The target was single-stranded DNA-binding protein from Ligilactobacillus.

Target sequence: MNQFAGIGRLTKDVQIRQTSSGKSVGSFTLAINGYNDHTDFIRCQIWDKRADNLAKFTHKGSQIGVTGRINTGSYQDRDGKTVYTTDVVVGQFDLLDPKQDKPDPYNQQNVDDGGVNGPQTDDGQQIDIQDDDLPF

Starting nanobody, numbered sequentially along the chain: QVQLQESGGGLVQAGGSLRLSCAASGSSFGSAYMGWYRQAPGKQRELVAHSIYRSYTRYADSVKGRFTISRDNAKNTVYLQMNSLKPEDTAVYYCNAADLNANNEADEYWGQGTQVTVSS

This is the structural model for those sequences.
Amino acid sequence: MNQFAGIGRLTKDVQIRQTSSGKSVGSFTLAINGYNDHTDFIRCQIWDKRADNLAKFTHKGSQIGVTGRINTGSYQDRDGKTVYTTDVVVGQFDLLDPKQDKPDPYNQQNVDDGGVNGPQTDDGQQIDIQDDDLPF
Amino acid sequence: QVQLQESGGGLVQAGGSLRLSCAASGSSFGSAYMGWYRQAPGKQRELVAHSIYRSYTRYADSVKGRFTISRDNAKNTVYLQMNSLKPEDTAVYYCNAADLNANNEADEYWGQGTQVTVSS
Repeated sequence: MNQFAGIGRLTKDVQIRQTSSGKSVGSFTLAINGYNDHTDFIRCQIWDKRADNLAKFTHKGSQIGVTGRINTGSYQDRDGKTVYTTDVVVGQFDLLDPKQDKPDPYNQQNVDDGGVNGPQTDDGQQIDIQDDDLPF
Repeated sequence: QVQLQESGGGLVQAGGSLRLSCAASGSSFGSAYMGWYRQAPGKQRELVAHSIYRSYTRYADSVKGRFTISRDNAKNTVYLQMNSLKPEDTAVYYCNAADLNANNEADEYWGQGTQVTVSS
């Protein structure tokens, strides 16, 4: 039996690439909190329509549940040294974040007025979770 | 079964403001994904702004700091506030809603579009 199951948060947005045949492949890392403030970082791959859908419905910090299988591999680095890899190939995922907006316990003005550069969620998230929790 | 109806488009001078509305009817309100797209003549449709679970928002670089997406759950409506409008913002704006089923497949819905024209 080869089965992975885990719940974690995305460390960054899902990275989508297209193969030469036009199939989507998504790459992401789950941060899974463990005992004694330890965090495991699990590399994941997801394929086809599921990859596109995961990317559409998630962002950095999204909590998801993942089931899949563990794949191992290796490659040679620039110094000729073998590097071993372990990745989860996702079969199914669950979106675990609530759909509801949280009340702002500290500040009533949740102004989304980030800079003119970059997406909000990638480098200058203007909806700071801390600010979104402020009262108003 | 989900219907999206956009409104609020029109003609406006550069530097002006418009607010687009997209009213959802049927059983789709509460969709995990709500977004605004636009298509200018001779160009591909592009994402303008979207809102995902927990009110996370994302904006295209060209509109960041000028446009704001928001939701009103009581009215089943998503808005796009467009400030400091430029002629290059001229396009047909489309509302998009999507939900994910138990097989990780997306059910997507689109409005018919509303024209925004920004004159110099």

All structures and binding effects here were computed, not measured.

Trial 1 made four swaps in the binder: S55→R, Y59→F, L100→Q and E108→D. L100 had rested against target N53, F57, F93 and L95, and E108 had formed a salt bridge with target K56; the other two touched little or nothing. The set was a large setback for predicted binding, so the starting design remained the reference, the best so far. D108 kept the bridge, but Q100 lost target N53 and put a polar amide on a hydrophobic patch, a plausible cost.

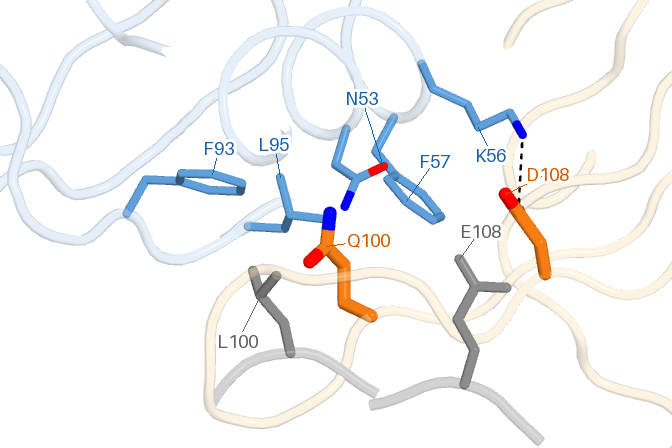
L100→Q and E108→D near target K56, F57, F93 and L95, with old side chains gray, new ones orange and target residues blue. The close-ups each come from a single predicted structure, whose polar contacts are dashed; the text goes by what most predictions agree on, which may be fewer bonds.

Trial 2 combined G30→D, Y53→G, R54→N and Y56→L. Y53 had lain along target L95, D97 and K99, and Y56 against target H59, while G30 and R54 made only glancing contacts. The variant was predicted to bind less readily than the reference. N54 reached target Q100 and L56 kept H59, but G53 held nothing steadily. Losing two aromatic rings may have cost too much packing.

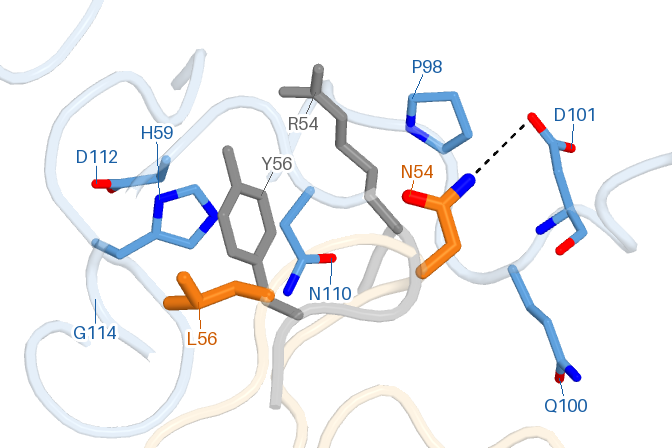
R54→N and Y56→L near target H59, Q100 and D112.

Trial 3 paired S55→G with D99→N. S55 had no lasting contact, and D99 only brushed target F57. The pair was computed to be binding-neutral and was not kept. Both new residues stayed peripheral, which probably explained the indifference.

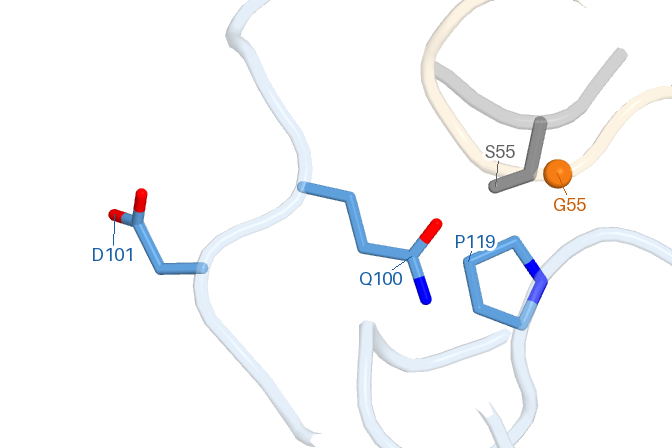
S55→G near target Q100, D101 and P119.

Trial 4 repeated those swaps and added G30→I and R54→S. G30 had grazed target K99, and R54 target P98, K99 and D101. The four together improved predicted binding and gave a new reference. The new residues touched little, but the binder shifted and its Y53 gained a backbone hydrogen bond with target Q100. Given trial 3, the added swaps probably mattered, perhaps by letting CDR2, the second binding loop, settle differently.

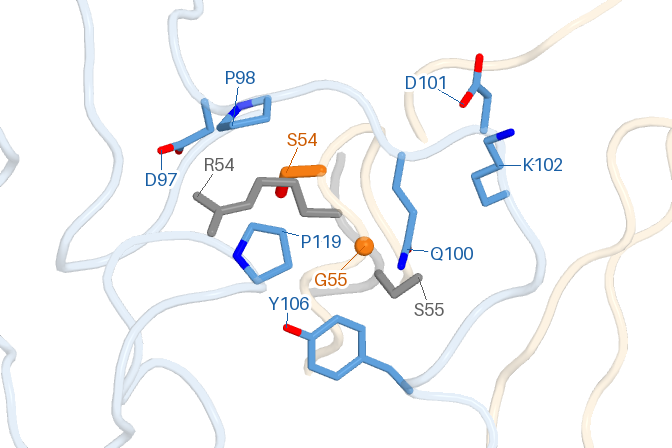
R54→S and S55→G near target D97, P98 and Q100.

Trial 5 introduced Y56→D and N104→Y. Y56 had touched target H59 and V116. N104, in CDR3, had packed against target R50 and F93 and made hydrogen bonds to target N53 and the F93 backbone. The variant was expected to bind far less readily. D56 hydrogen-bonded to target H59, but Y104 lost the R50 contact and the bond to F93, suggesting that a bulky ring could not replace the small amide.

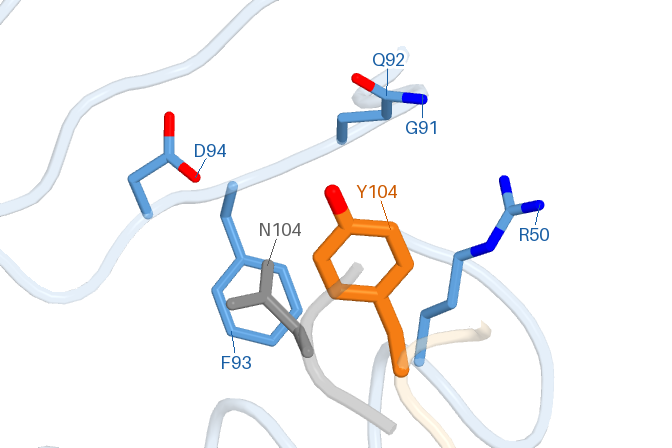
N104→Y near target R50, Q92 and F93.

Trial 6 made Y53→Q and S54→Y. Y53 had covered target L95, D97 and K99, and S54 had skimmed the same loop. The pair hindered modelled binding. Y54 lay against target D97, P98 and K99, but Q53 lost the backbone bond to target Q100. Moving the ring one place along apparently did not compensate.

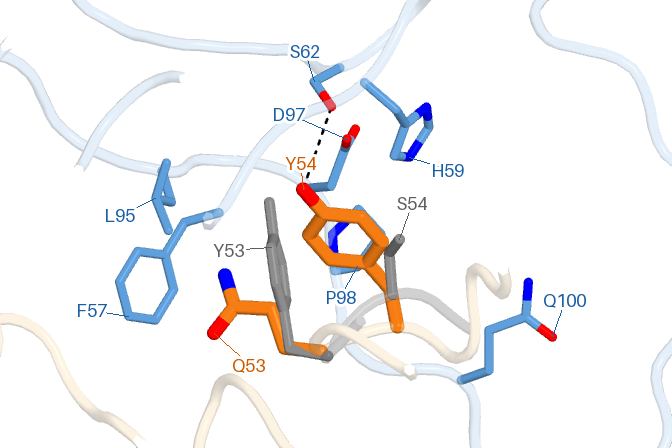
Y53→Q and S54→Y near target L95, D97, P98 and Q100.

Trial 7 tried Y53→S and S54→N, replacing the same two residues along that target loop. This was a neutral change for predicted binding, and the reference stayed. S53 preserved the backbone bond to target Q100, while N54 hydrogen-bonded to target H59 and D97. These polar contacts may have offset the missing ring.

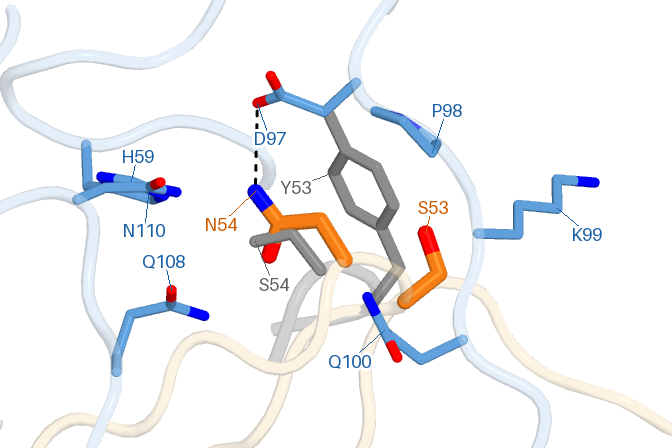
Y53→S and S54→N near target H59, D97 and Q100.

Trial 8 combined Y33→I with S54→P. Y33, in CDR1, had leaned on target K56 and F57, while S54 touched the target only lightly. The variant was predicted to associate much less readily. I33 kept both neighbours, but binder Y53 lost target L95, D97 and its bond to Q100. Proline may have distorted CDR2, although the loss of Y33 could also have contributed.

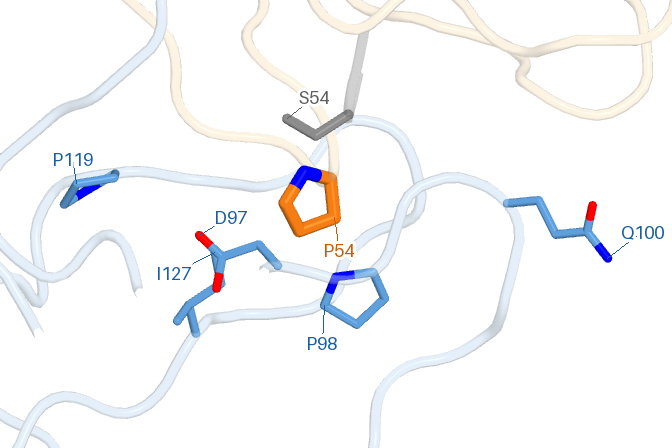
S54→P near target D97, P98 and Q100.

Trial 9 introduced Y56→P and N103→G. Y56 had contacted target H59 and V116, and the N103 backbone had bonded to target R50. The swaps hindered computed binding. G103 kept its bond and P56 still met target H59, but binder Y53 lost the same three contacts as in trial 8. Again, a rigid proline seemed ill suited to CDR2.

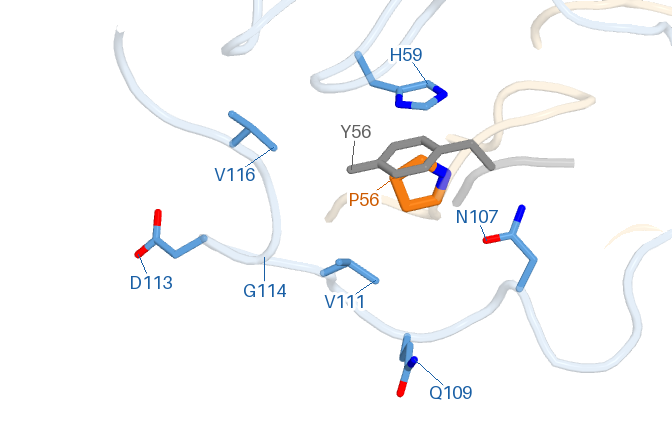
Y56→P near target H59 and V116.

Trial 10 paired Y33→R with L100→I. Both old residues had touched target F57, with Y33 also on K56 and L100 on N53, F93 and L95. The predicted effect was neutral, and neither swap was kept. I100 retained only target F57 and F93, and binder N96 lost its bond to target K56. R33 kept the packing and bonded to the K56 backbone, possibly balancing those losses.

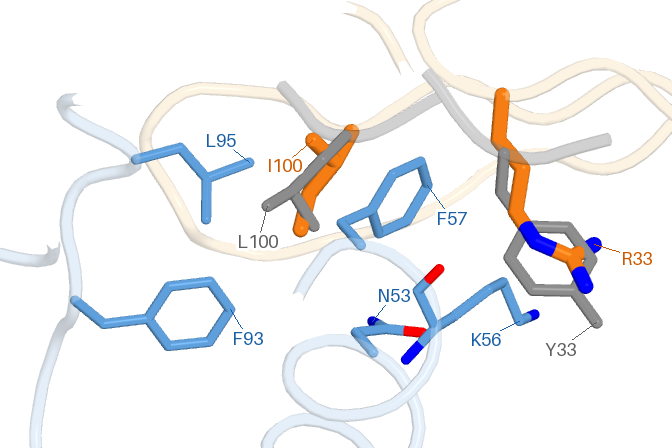
L100→I and Y33→R near target K56, F57, F93 and L95.

Trial 11 made Y33→F, Y53→Q, L100→V and N104→H. The old residues had covered, respectively, target K56 and F57, the loop around D97, the hydrophobic patch, and R50, N53 and F93. The variant was modelled to bind far less readily. F33 and Q53 kept some contacts, but V100 and H104 both lost target N53 and F93. That weakened CDR3 grip was a likely cause, though no swap was isolated.

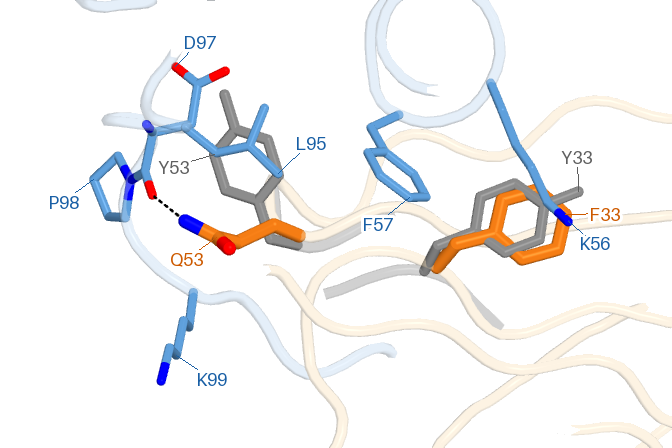
Y53→Q and Y33→F near target K56, F57, D97 and K99, with the old binder overlaid on the new pose.

Trial 12 introduced S31→F and A32→Q in CDR1. S31 had no stable partner, and A32 sat against target F57. The pair helped predicted binding and entered the reference. F31 found no partner either, and Q32 stayed on target F57. Binder Y37 gained a hydrogen bond to target K56, and binder S54 and G55 gained backbone bonds to target N107 and D104. The benefit may therefore have come from repositioning.

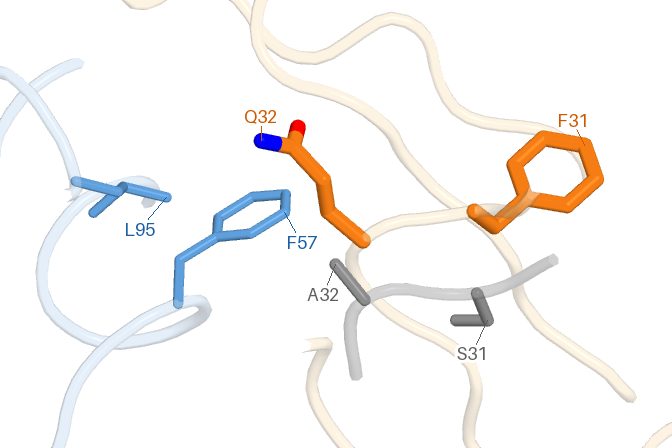
A32→Q and S31→F near target F57 and L95.

Trial 13 combined Y59→K and E105→V. Y59 had brushed target Q108 and Q109, and E105 target N53. The change was neutral for computed binding and was set aside. Neither new residue made a firm contact. The bonds from binder S54 and G55 disappeared, suggesting that they were dispensable.

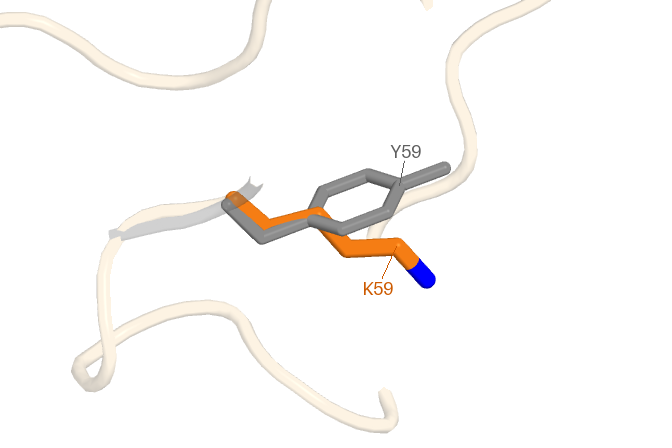
Y59→K, with the old binder overlaid on the new pose and no target residue close enough to draw.

Trial 14 made Y56→R and N103→T. Y56 by now touched target H59 and N107 through Q109, while N103 only grazed target R50 and Q92. The variant was expected to associate less readily. R56 kept target H59 and bonded to the K60 backbone, and T103 bonded to target R50. These gains may not have repaid the tyrosine's broader contact.

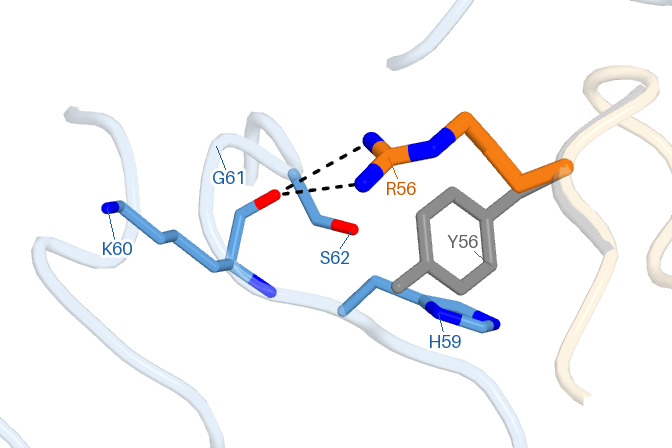
Y56→R near target H59 and K60, with the old binder overlaid on the new pose.

Trial 15 paired I52→L with Y53→R. I52 had skimmed target K56 through H59, and Y53 had packed on target L95 and D97 through K99, with backbone bonds involving D97 and Q100. The swaps helped modelled binding and were carried forward. L52 settled on target F57. R53 kept the Q100 bond and formed a salt bridge with target D101, which binder I30 now also touched. These gains presumably outweighed repulsion from the nearby target K99.

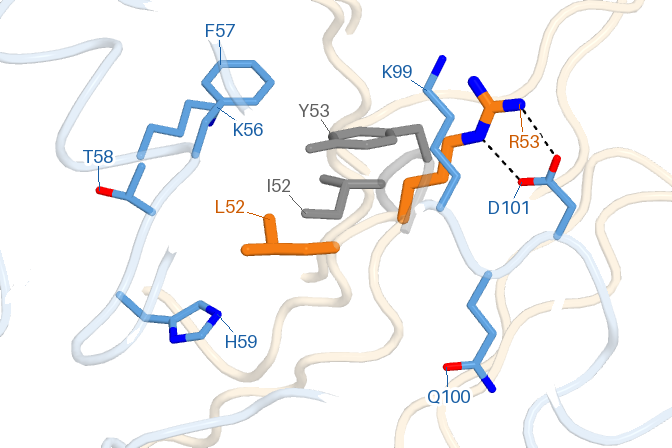
Y53→R and I52→L near target F57, K99, Q100 and D101.

Trial 16 introduced Y33→T and Y56→F. Y33 had rested on target K56 and F57, and Y56 on target H59. This was a large setback for predicted binding. F56 kept its partner, but T33 no longer reached target K56. The bond from binder Y37 to K56 and the bridge from binder R53 to D101 both vanished. Threonine was perhaps too short, though the missing hydroxyl at 56 could also have mattered.

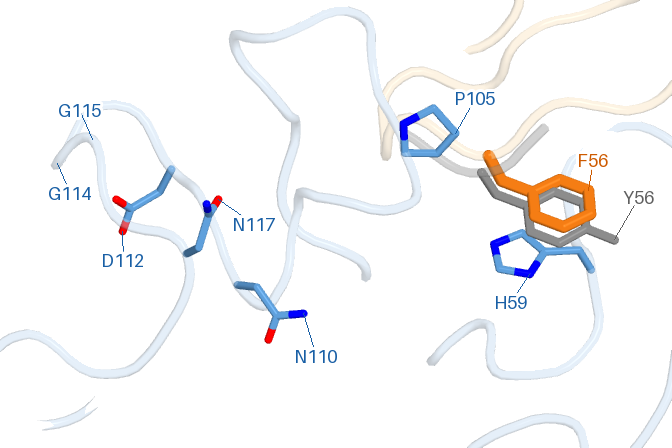
Y56→F near target H59, N110 and D112.

Trial 17 made L52→T and R53→Y. L52 had packed against target F57, and R53 had bridged to target D101. The variant was computed to bind less readily. T52 scarcely reached F57, Y53 could form no salt bridge, and binder I30 and N73 lost D101 too. This supported the reading of trial 15 without separating the two positions.

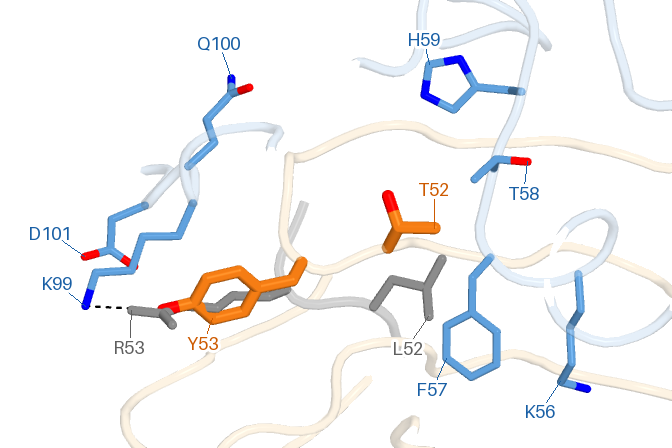
R53→Y and L52→T near target F57, K99 and D101.

Trial 18 combined I30→L and Y56→A. I30 had sat against target D101, and Y56 against target H59. The pair hindered predicted binding. A56 still touched H59, but binder L30, R53 and N73 all lacked the earlier contacts with target D101, a plausible reason for the decline.

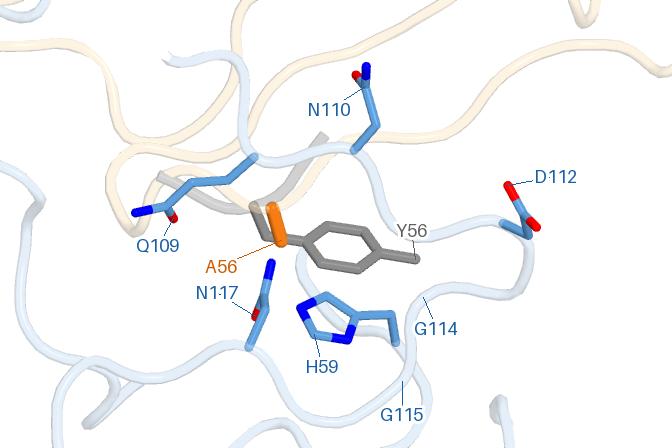
Y56→A near target H59, N110 and D112.

The best design was thus the reference from trial 15, predicted to bind far better than the start, with a confidently modelled interface. It carried G30→I, S31→F, A32→Q, I52→L, Y53→R, R54→S, S55→G and D99→N.

Final sequence: QVQLQESGGGLVQAGGSLRLSCAASGSSFIFQYMGWYRQAPGKQRELVAHSLRSGYTRYADSVKGRFTISRDNAKNTVYLQMNSLKPEDTAVYYCNAANLNANNEADEYWGQGTQVTVSS

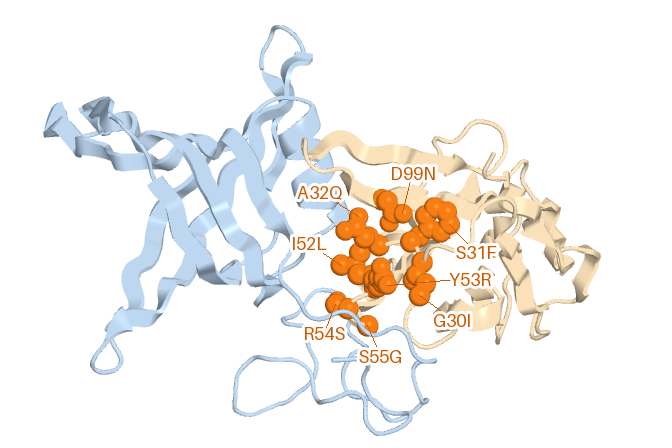
The final complex, with the target pale blue, the binder pale orange and side chains that differ from the start as orange spheres.

Because swaps always came in groups, preferences at single positions remained inferences. The predictions favored covering target F57 with binder Q32, Y33, L52, A98 and L100, with hydrophobic L100 also reaching target F93 and L95. They favored polar partners for target K56, supplied by binder Y37, N96 and E108, and a small amide at binder 104 to bond with the target F93 backbone. Binder 33 seemed to need a long side chain with a polar tip, tyrosine or arginine.

Along the target's loops, the predictions favored arginine at binder 53 facing D101, with I30 alongside, and tyrosine at binder 56 against H59; every variant replacing that tyrosine fared worse. They disfavored proline in CDR2, rings at binder 104, and glutamine or valine at binder 100.